# Designing a minibinder for a Brevibacillus Rieske protein

The target is a Rieske domain-containing protein from Brevibacillus.

Target sequence: MEGQFRMEHLVCERSRLVERKPVFVNVEGMDVGVVLIKDQVHAVENSCPHAEGPVCLGDVSNRVRMKLDENKLNRGEYASPDEVNIVCPWHGLEFDIASGVCTADSRFKLHKLAAIERDGKIYISL

Starting binder sequence: NDEEIIRYMRRRLRNQIRSLNRLIELIKEDKEGSSKYRKFFRELLKHFRESLREFRRFLRRIRQ

Computed backbone of the complex, before any changes:
């Protein structure tokens, strides 16, 4: 087959999305999590690239980084204000939501889908 | 080091507990009685038990 046609799949009204709380839809057999983060809509296949765990059921939270003193000694942890991760609940792999890339191992990347906002509604395009 | 591993394992367990709680809410809201969320719950509970065993084994090692 030459060329692929694309279908848009209705998810919900944008106003139904709650910050960092995914909604789930089936798109042509694919389980997709749709989540609002900092006024942007993200659509992610609910399958962790590591072992196919339901990544979208995990925490959506600011990235945790090590707090170091002037002597490079670990003084605890802090949540980065600008970096948002989704954390797979199976093996705890953390993925940057913007890039989809695993923070600990760049070989793993989430399958992100195009989210389209039109007339107050959210659609997913394959 | 051991402290970093402990913090990582604690975060993983916390995430799993929160994910189980999210599944409970989804099951409660599922008026059609779908088995999808119940299956995810069983699978996630298995992974939670595995994570607890790993953490316990690690803690035993660092006491030696």
């Amino acid at each position: 087959m030459e060329g692929q046609f694309r279908m848009e799949h209705l998810v919900c009204e944008r106003s139904r999305l709650v910050e960092r709380k995914p909604v789930f839809v089936n798109v042509e057999g694919m389980d997709v999590g749709v989540v609002l983060i900092k006024d942007q809509v993200h659509a992610v296949e609910n399958s962790c690239p590591h072992a196919e765990g339901p990544v979208c059921l995990g925490d959506v939270s600011n990235r945790v980084r090590m707090k170091l003193d002037e002597n490079k000694l670990n003084r605890g942890e802090y949540a980065s204000p600008d970096e948002v991760n989704i954390v797979c609940p199976w093996h705890g792999l953390e993925f940057d939501i913007a890039s989809g890339v695993c923070t600990a191992d760049s070989r793993f990347k989430l399958h992100k889908l195009a989210a389209i906002e039109r007339d107050g509604k959210i659609y997913i395009s394959l | 080091n051991d402290e970093e591993i402990i913090r990582y394992m604690r975060r993983r367990l916390r995430n799993q507990i929160r994910s189980l709680n999210r599944l409970i809410e989804l099951i409660k809201e599922d008026k059609e009685g779908s088995s999808k969320y119940r299956k995810f719950f069983r699978e996630l509970l298995k992974h939670f038990r595995e994570s607890l065993r790993e953490f316990r084994r690690f803690l035993r090692r660092i006491r030696q």

Every structure and binding outcome here is a prediction from computed models of the complex, not a measurement.

## The binder's second helix

Is R57→E in the binder likely to strengthen binding? No, it is predicted to weaken it. Neither side chain holds a steady contact with the target, but the modeled binder shifts position. Binder N15 loses its hydrogen bond and packing with target D59, binder R12 trades packing against target H91 for a hydrogen bond to its backbone, and new contacts form with target L93 and A104. The contacts do not reveal why reversing this charge moves the binder. The starting binder remains the parent sequence, the best so far and the basis for the next design.

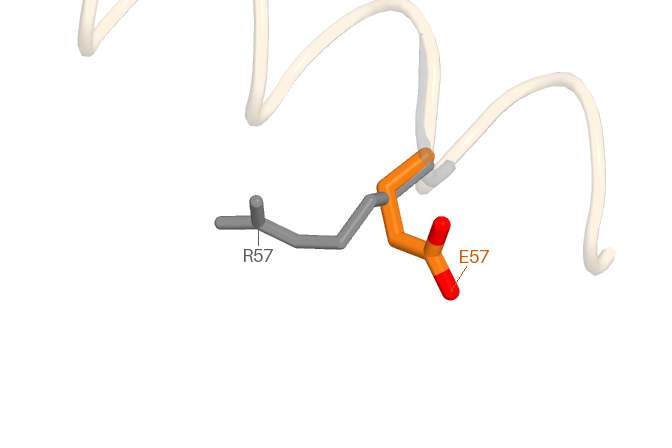
Binder R57→E with the old binder laid onto the new pose, the old side chain gray and the new one orange; target residues, blue in close-ups, are too distant to appear. Here and below, any dashes link polar atoms that lie close in one sampled model; only those that persist from model to model count as bonds in the text.

## The first helix and the target's D59 and P89 loops

What's the binding verdict on S19→T? Favorable: stronger binding is predicted. Like serine, threonine at this first-helix position hydrogen-bonds to the backbone of target L57 and rests against target L57 and P89. Its partners are unchanged, so the benefit may come from the added methyl group filling the space more snugly while the hydroxyl keeps its role. T19 joins the parent sequence.

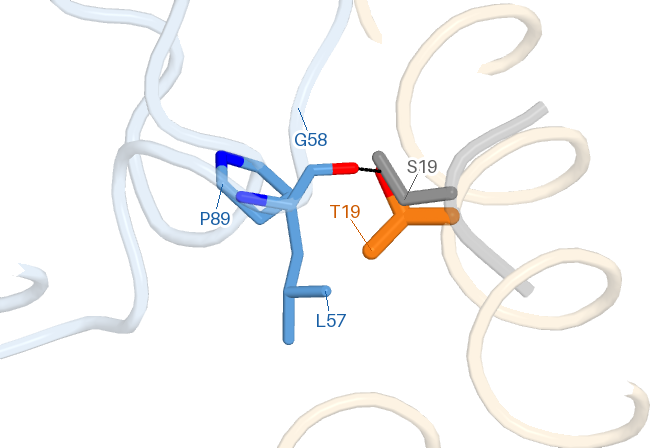
Binder S19→T beside target L57, G58 and P89.

Would you rate N15→D as positive, negative or null for affinity? Strongly negative, according to the prediction. Binder N15 hydrogen-bonds to the backbone of target D59, V87 and C88 and lies against D59, V87 and P89. With aspartate, the binder cannot be placed reliably on the target. Aspartate is similar in shape, but it lacks the amide's hydrogen bond donor and would bring a negative charge close to target D59, either of which could explain the loss. N15 stays.

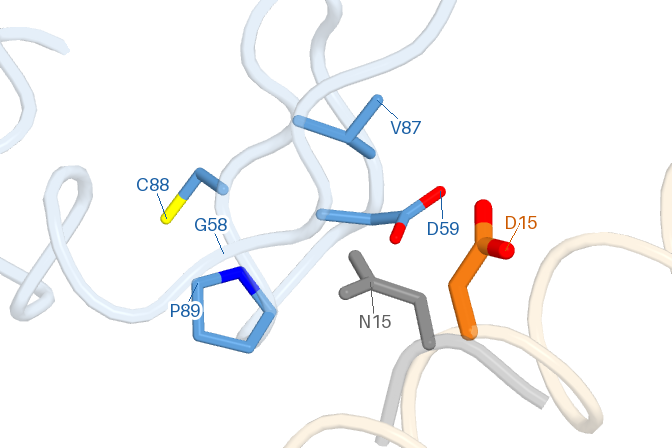
Binder N15→D among target G58, D59, V87, C88 and P89.

Is T19→I likely to tighten binding? No, it is expected to weaken it greatly, and the model finds no convincing arrangement of the complex. Isoleucine branches as threonine does, but it is larger and has no hydroxyl to offer the backbone of target L57. Taken with the serine result, this suggests a tight site that welcomes a methyl group as long as the side chain stays small and can hydrogen-bond. The parent sequence keeps T19.

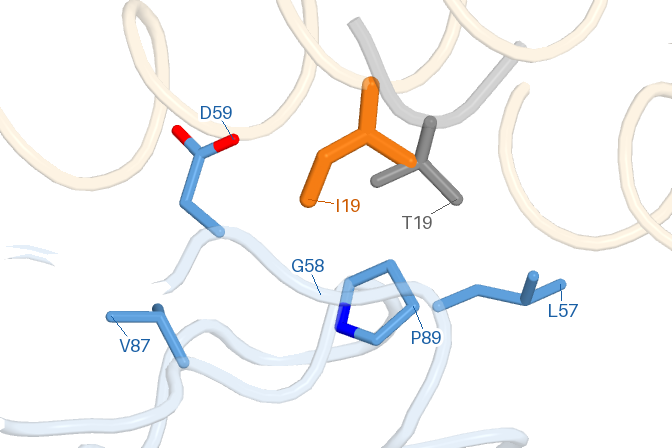
Binder T19→I with target L57, G58, D59, V87 and P89.

What's the verdict on R12→T? Indifferent: no real change in predicted binding. Binder R12 leans against target H91, whereas the shorter threonine only grazes H91 and G92. Binder Y8 picks up packing against target G92, which may compensate, or the arginine's contact may simply contribute little. The substitution is not carried forward.

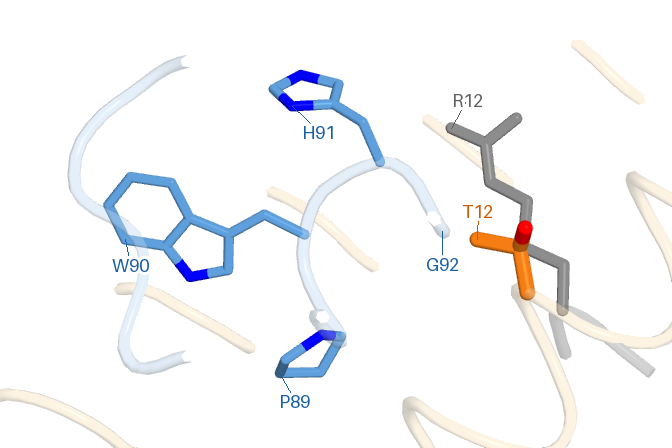
Binder R12→T near target P89, W90, H91 and G92.

Is R22→H positive, negative or null for affinity? Negative in the model, and by a wide margin. Binder R22 hydrogen-bonds to the backbone of target L57 and G58 and forms a salt bridge with target D59. Histidine, shorter and mostly uncharged at neutral pH, gives up these interactions and merely brushes L57. R22 is retained.

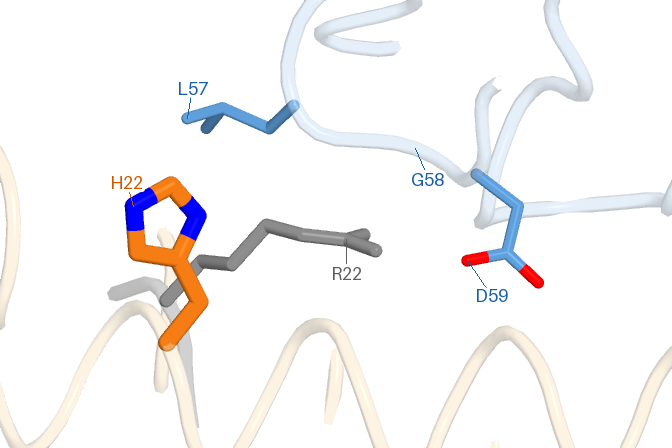
Binder R22→H beside target L57, G58 and D59.

Is R22→V likely to strengthen binding? No, predicted binding is far weaker than for the parent sequence. Valine makes no lasting contact with the target, so the backbone hydrogen bonds and salt bridge again disappear. Both replacements suggest that this site depends on arginine's combination of reach, positive charge and hydrogen bond donors. The parent sequence is unchanged.

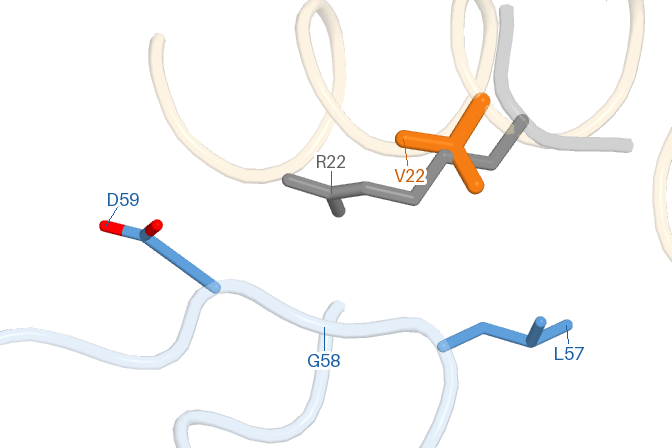
Binder R22→V beside target L57, G58 and D59.

## The surfaces around target W90, F24 and P54

What's the binding verdict on H47→M? Unfavorable: weaker binding is expected. From the binder's second helix, both side chains sit against target W90, but with methionine, binder Q16 loses its hydrogen bond to the W90 backbone. The histidine ring may suit the tryptophan better, or help hold the neighboring polar contact in place. H47 stays.

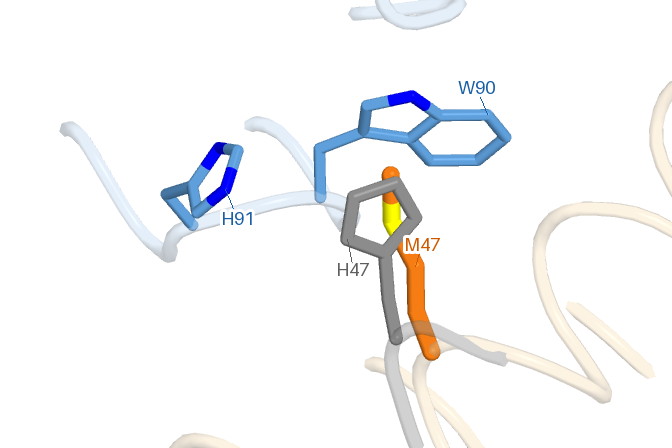
Binder H47→M next to target W90 and H91.

How would you rate Y37→W for affinity? Positive, the model predicts. Binder Y37, on the second helix, scarcely reaches target F24, while tryptophan settles against both F24 and L57 of the target. Its larger ring system plausibly covers a hydrophobic patch that tyrosine leaves partly exposed. W37 enters the parent sequence alongside T19.

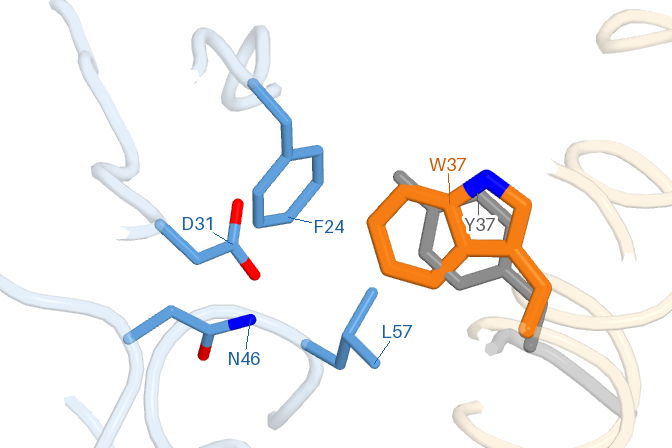
Binder Y37→W with target F24, D31, N46 and L57.

Is L23→M likely to improve binding? No, the computed binding is weaker. This first-helix position contacts target L57 with either side chain, so the contacts alone do not explain the difference. One possibility is that flexible, unbranched methionine fits less firmly than leucine. The parent sequence keeps L23.

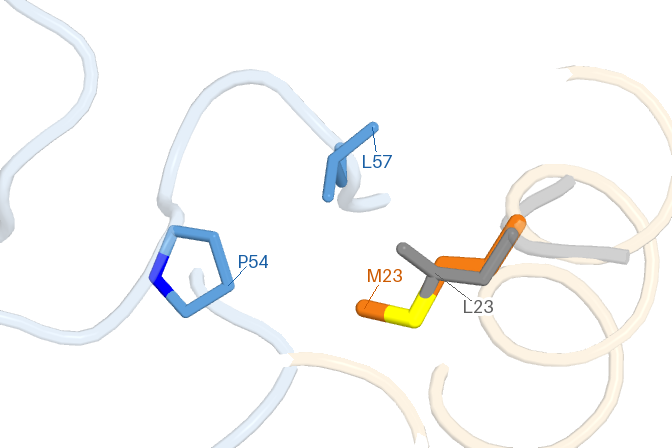
Binder L23→M near target P54 and L57.

What's the verdict on F40→D? Favorable: the design is predicted to bind more strongly. Aspartate at this second-helix position preserves the contact that phenylalanine makes with target P54. Elsewhere, binder K36 gains packing against target D31, and binder E43 loses its contact with target W90. Removing a bulky ring may let the neighborhood of binder W37 settle closer, although these contacts leave open whether size or charge matters. D40 is carried forward.

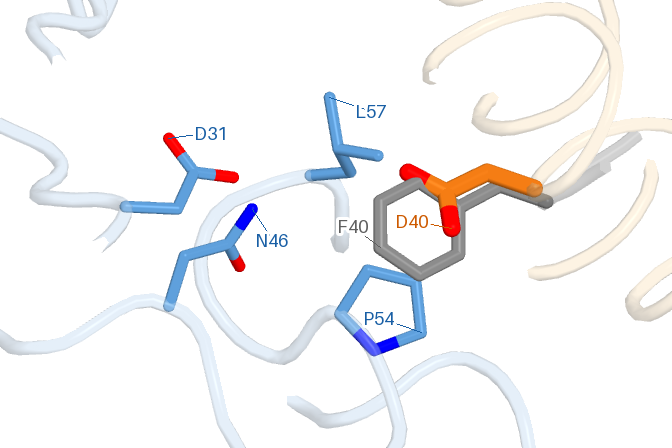
Binder F40→D with target D31, N46, P54 and L57.

## Along the two helices

Is L13→I positive, negative or null for predicted affinity? Null, most likely. Neither residue at this first-helix position engages the target steadily, and exchanging one hydrophobic isomer for another probably disturbs the binder little. L13 remains.

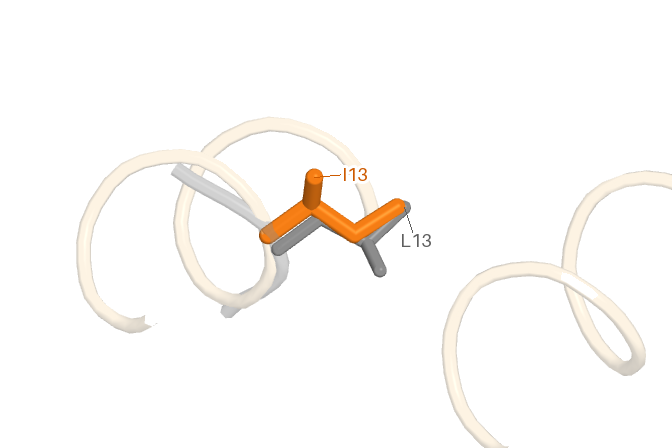
Binder L13→I, with no target residue near enough to show.

Is L23→I likely to strengthen binding? No, the prediction is about neutral. Isoleucine meets target L57 just as leucine does. Since methionine also reaches L57 yet fares worse, the site may prefer a compact, branched hydrophobic side chain, with little regard for where the branch falls. The parent sequence still has L23.

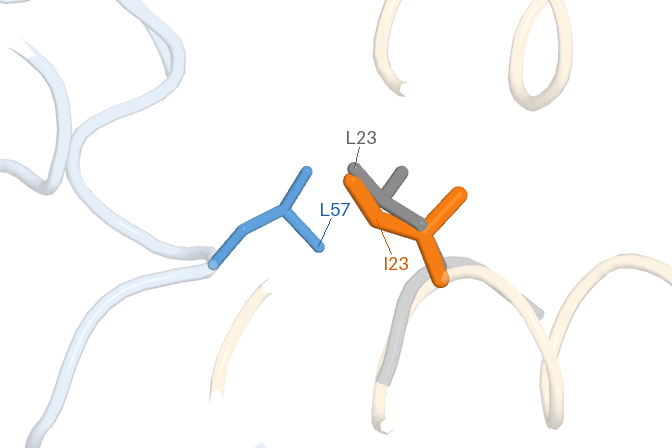
Binder L23→I beside target L57.

What's the binding verdict on M9→F? Indifferent: modeled binding hardly changes. Neither side chain has a stable target partner at this first-helix position. Binder R12 loses its packing against target G92, as does binder Q16 against target P89, with no evident overall cost. The substitution is not kept.

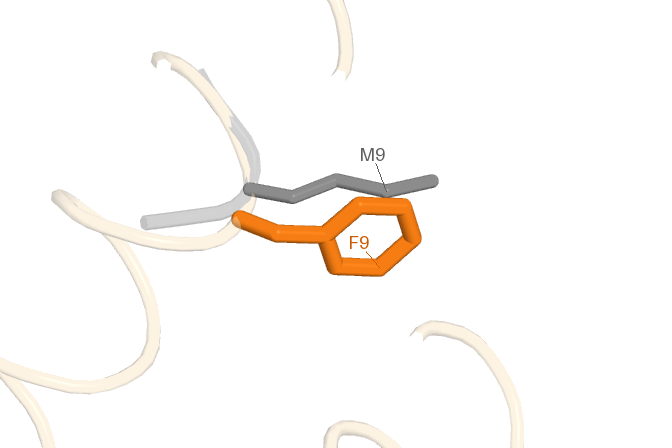
Binder M9→F, with no target residue close enough to draw.

How does R57→E rate for affinity in the current parent sequence? Null, according to the model. Binder position 57 still has no steady contact with the target, and the loss this time is the salt bridge between binder R11 and target E77. The same substitution shifts and weakens the modeled starting complex, so its effect appears to depend on the surrounding sequence. Perhaps the interface is now harder to displace, though no single substitution can be credited for that. Binder R57 stays.

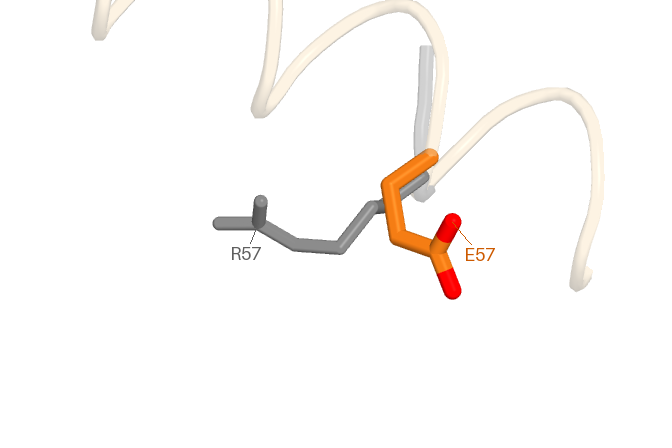
Binder R57→E, with no target residue near enough to appear.

Is R14→N likely to strengthen binding? No, it is expected to be neutral. Although it adjoins binder N15, position 14 makes no persistent target contact with either side chain. Consecutive residues point in different directions around a helix, which may explain why one tolerates a change while its neighbor is sensitive. R14 is retained.

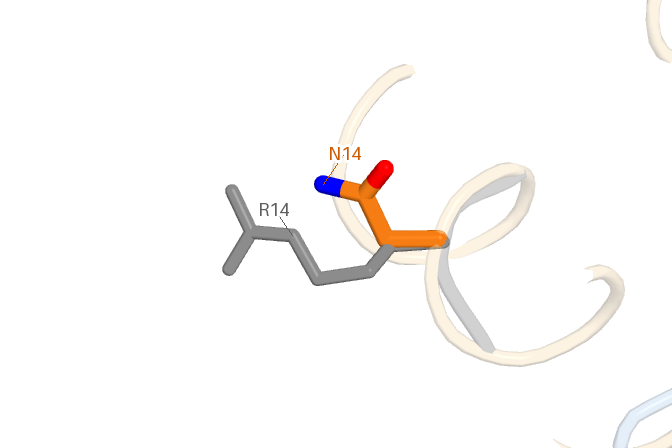
Binder R14→N, with no target residue within drawing range.

## What this target wants from a binder

The best design carries S19→T/Y37→W/F40→D. It is predicted to bind far better than the starting binder, and its interface is modeled with confidence.

Final binder sequence: NDEEIIRYMRRRLRNQIRTLNRLIELIKEDKEGSSKWRKDFRELLKHFRESLREFRRFLRRIRQ

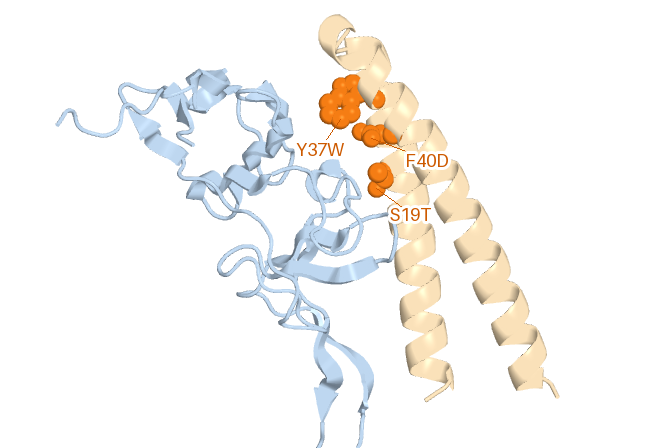
The whole final complex, with the target pale blue, the binder pale orange and the side chains from S19→T/Y37→W/F40→D as orange spheres.

The predictions favor a first helix that hydrogen-bonds to the target's exposed backbone. Binder N15 supplies a neutral amide for target D59, V87 and C88. Binder T19 combines a hydroxyl for target L57 with close packing against L57 and P89, and binder R22 reaches the backbone of target L57 and G58 while pairing with D59. Around these, binder Y8 and Q16 bond to the target's P89 to H91 loop, and salt bridges link binder R7 and R11 to target E77, binder R18 to target D59, and binder K36 to target D31. None of these surrounding positions is tested directly.

Beside that polar network, the models favor a branched hydrophobic residue at binder position 23 and a large aromatic one at 37, together covering target L57 and F24. They prefer aspartate to phenylalanine at binder position 40, near target P54, and histidine to methionine at 47, against target W90.

The largest predicted losses come from placing an acid at binder position 15, replacing the hydroxyl at 19 with hydrophobic bulk, or shortening the arginine at 22. Methionine at 23 or 47 is also best avoided. The substitutions tried at binder positions 9, 12, 13, 14 and 57 bring no predicted gain, and reversing the charge at 57 can unsettle the modeled interface even without a steady contact of its own.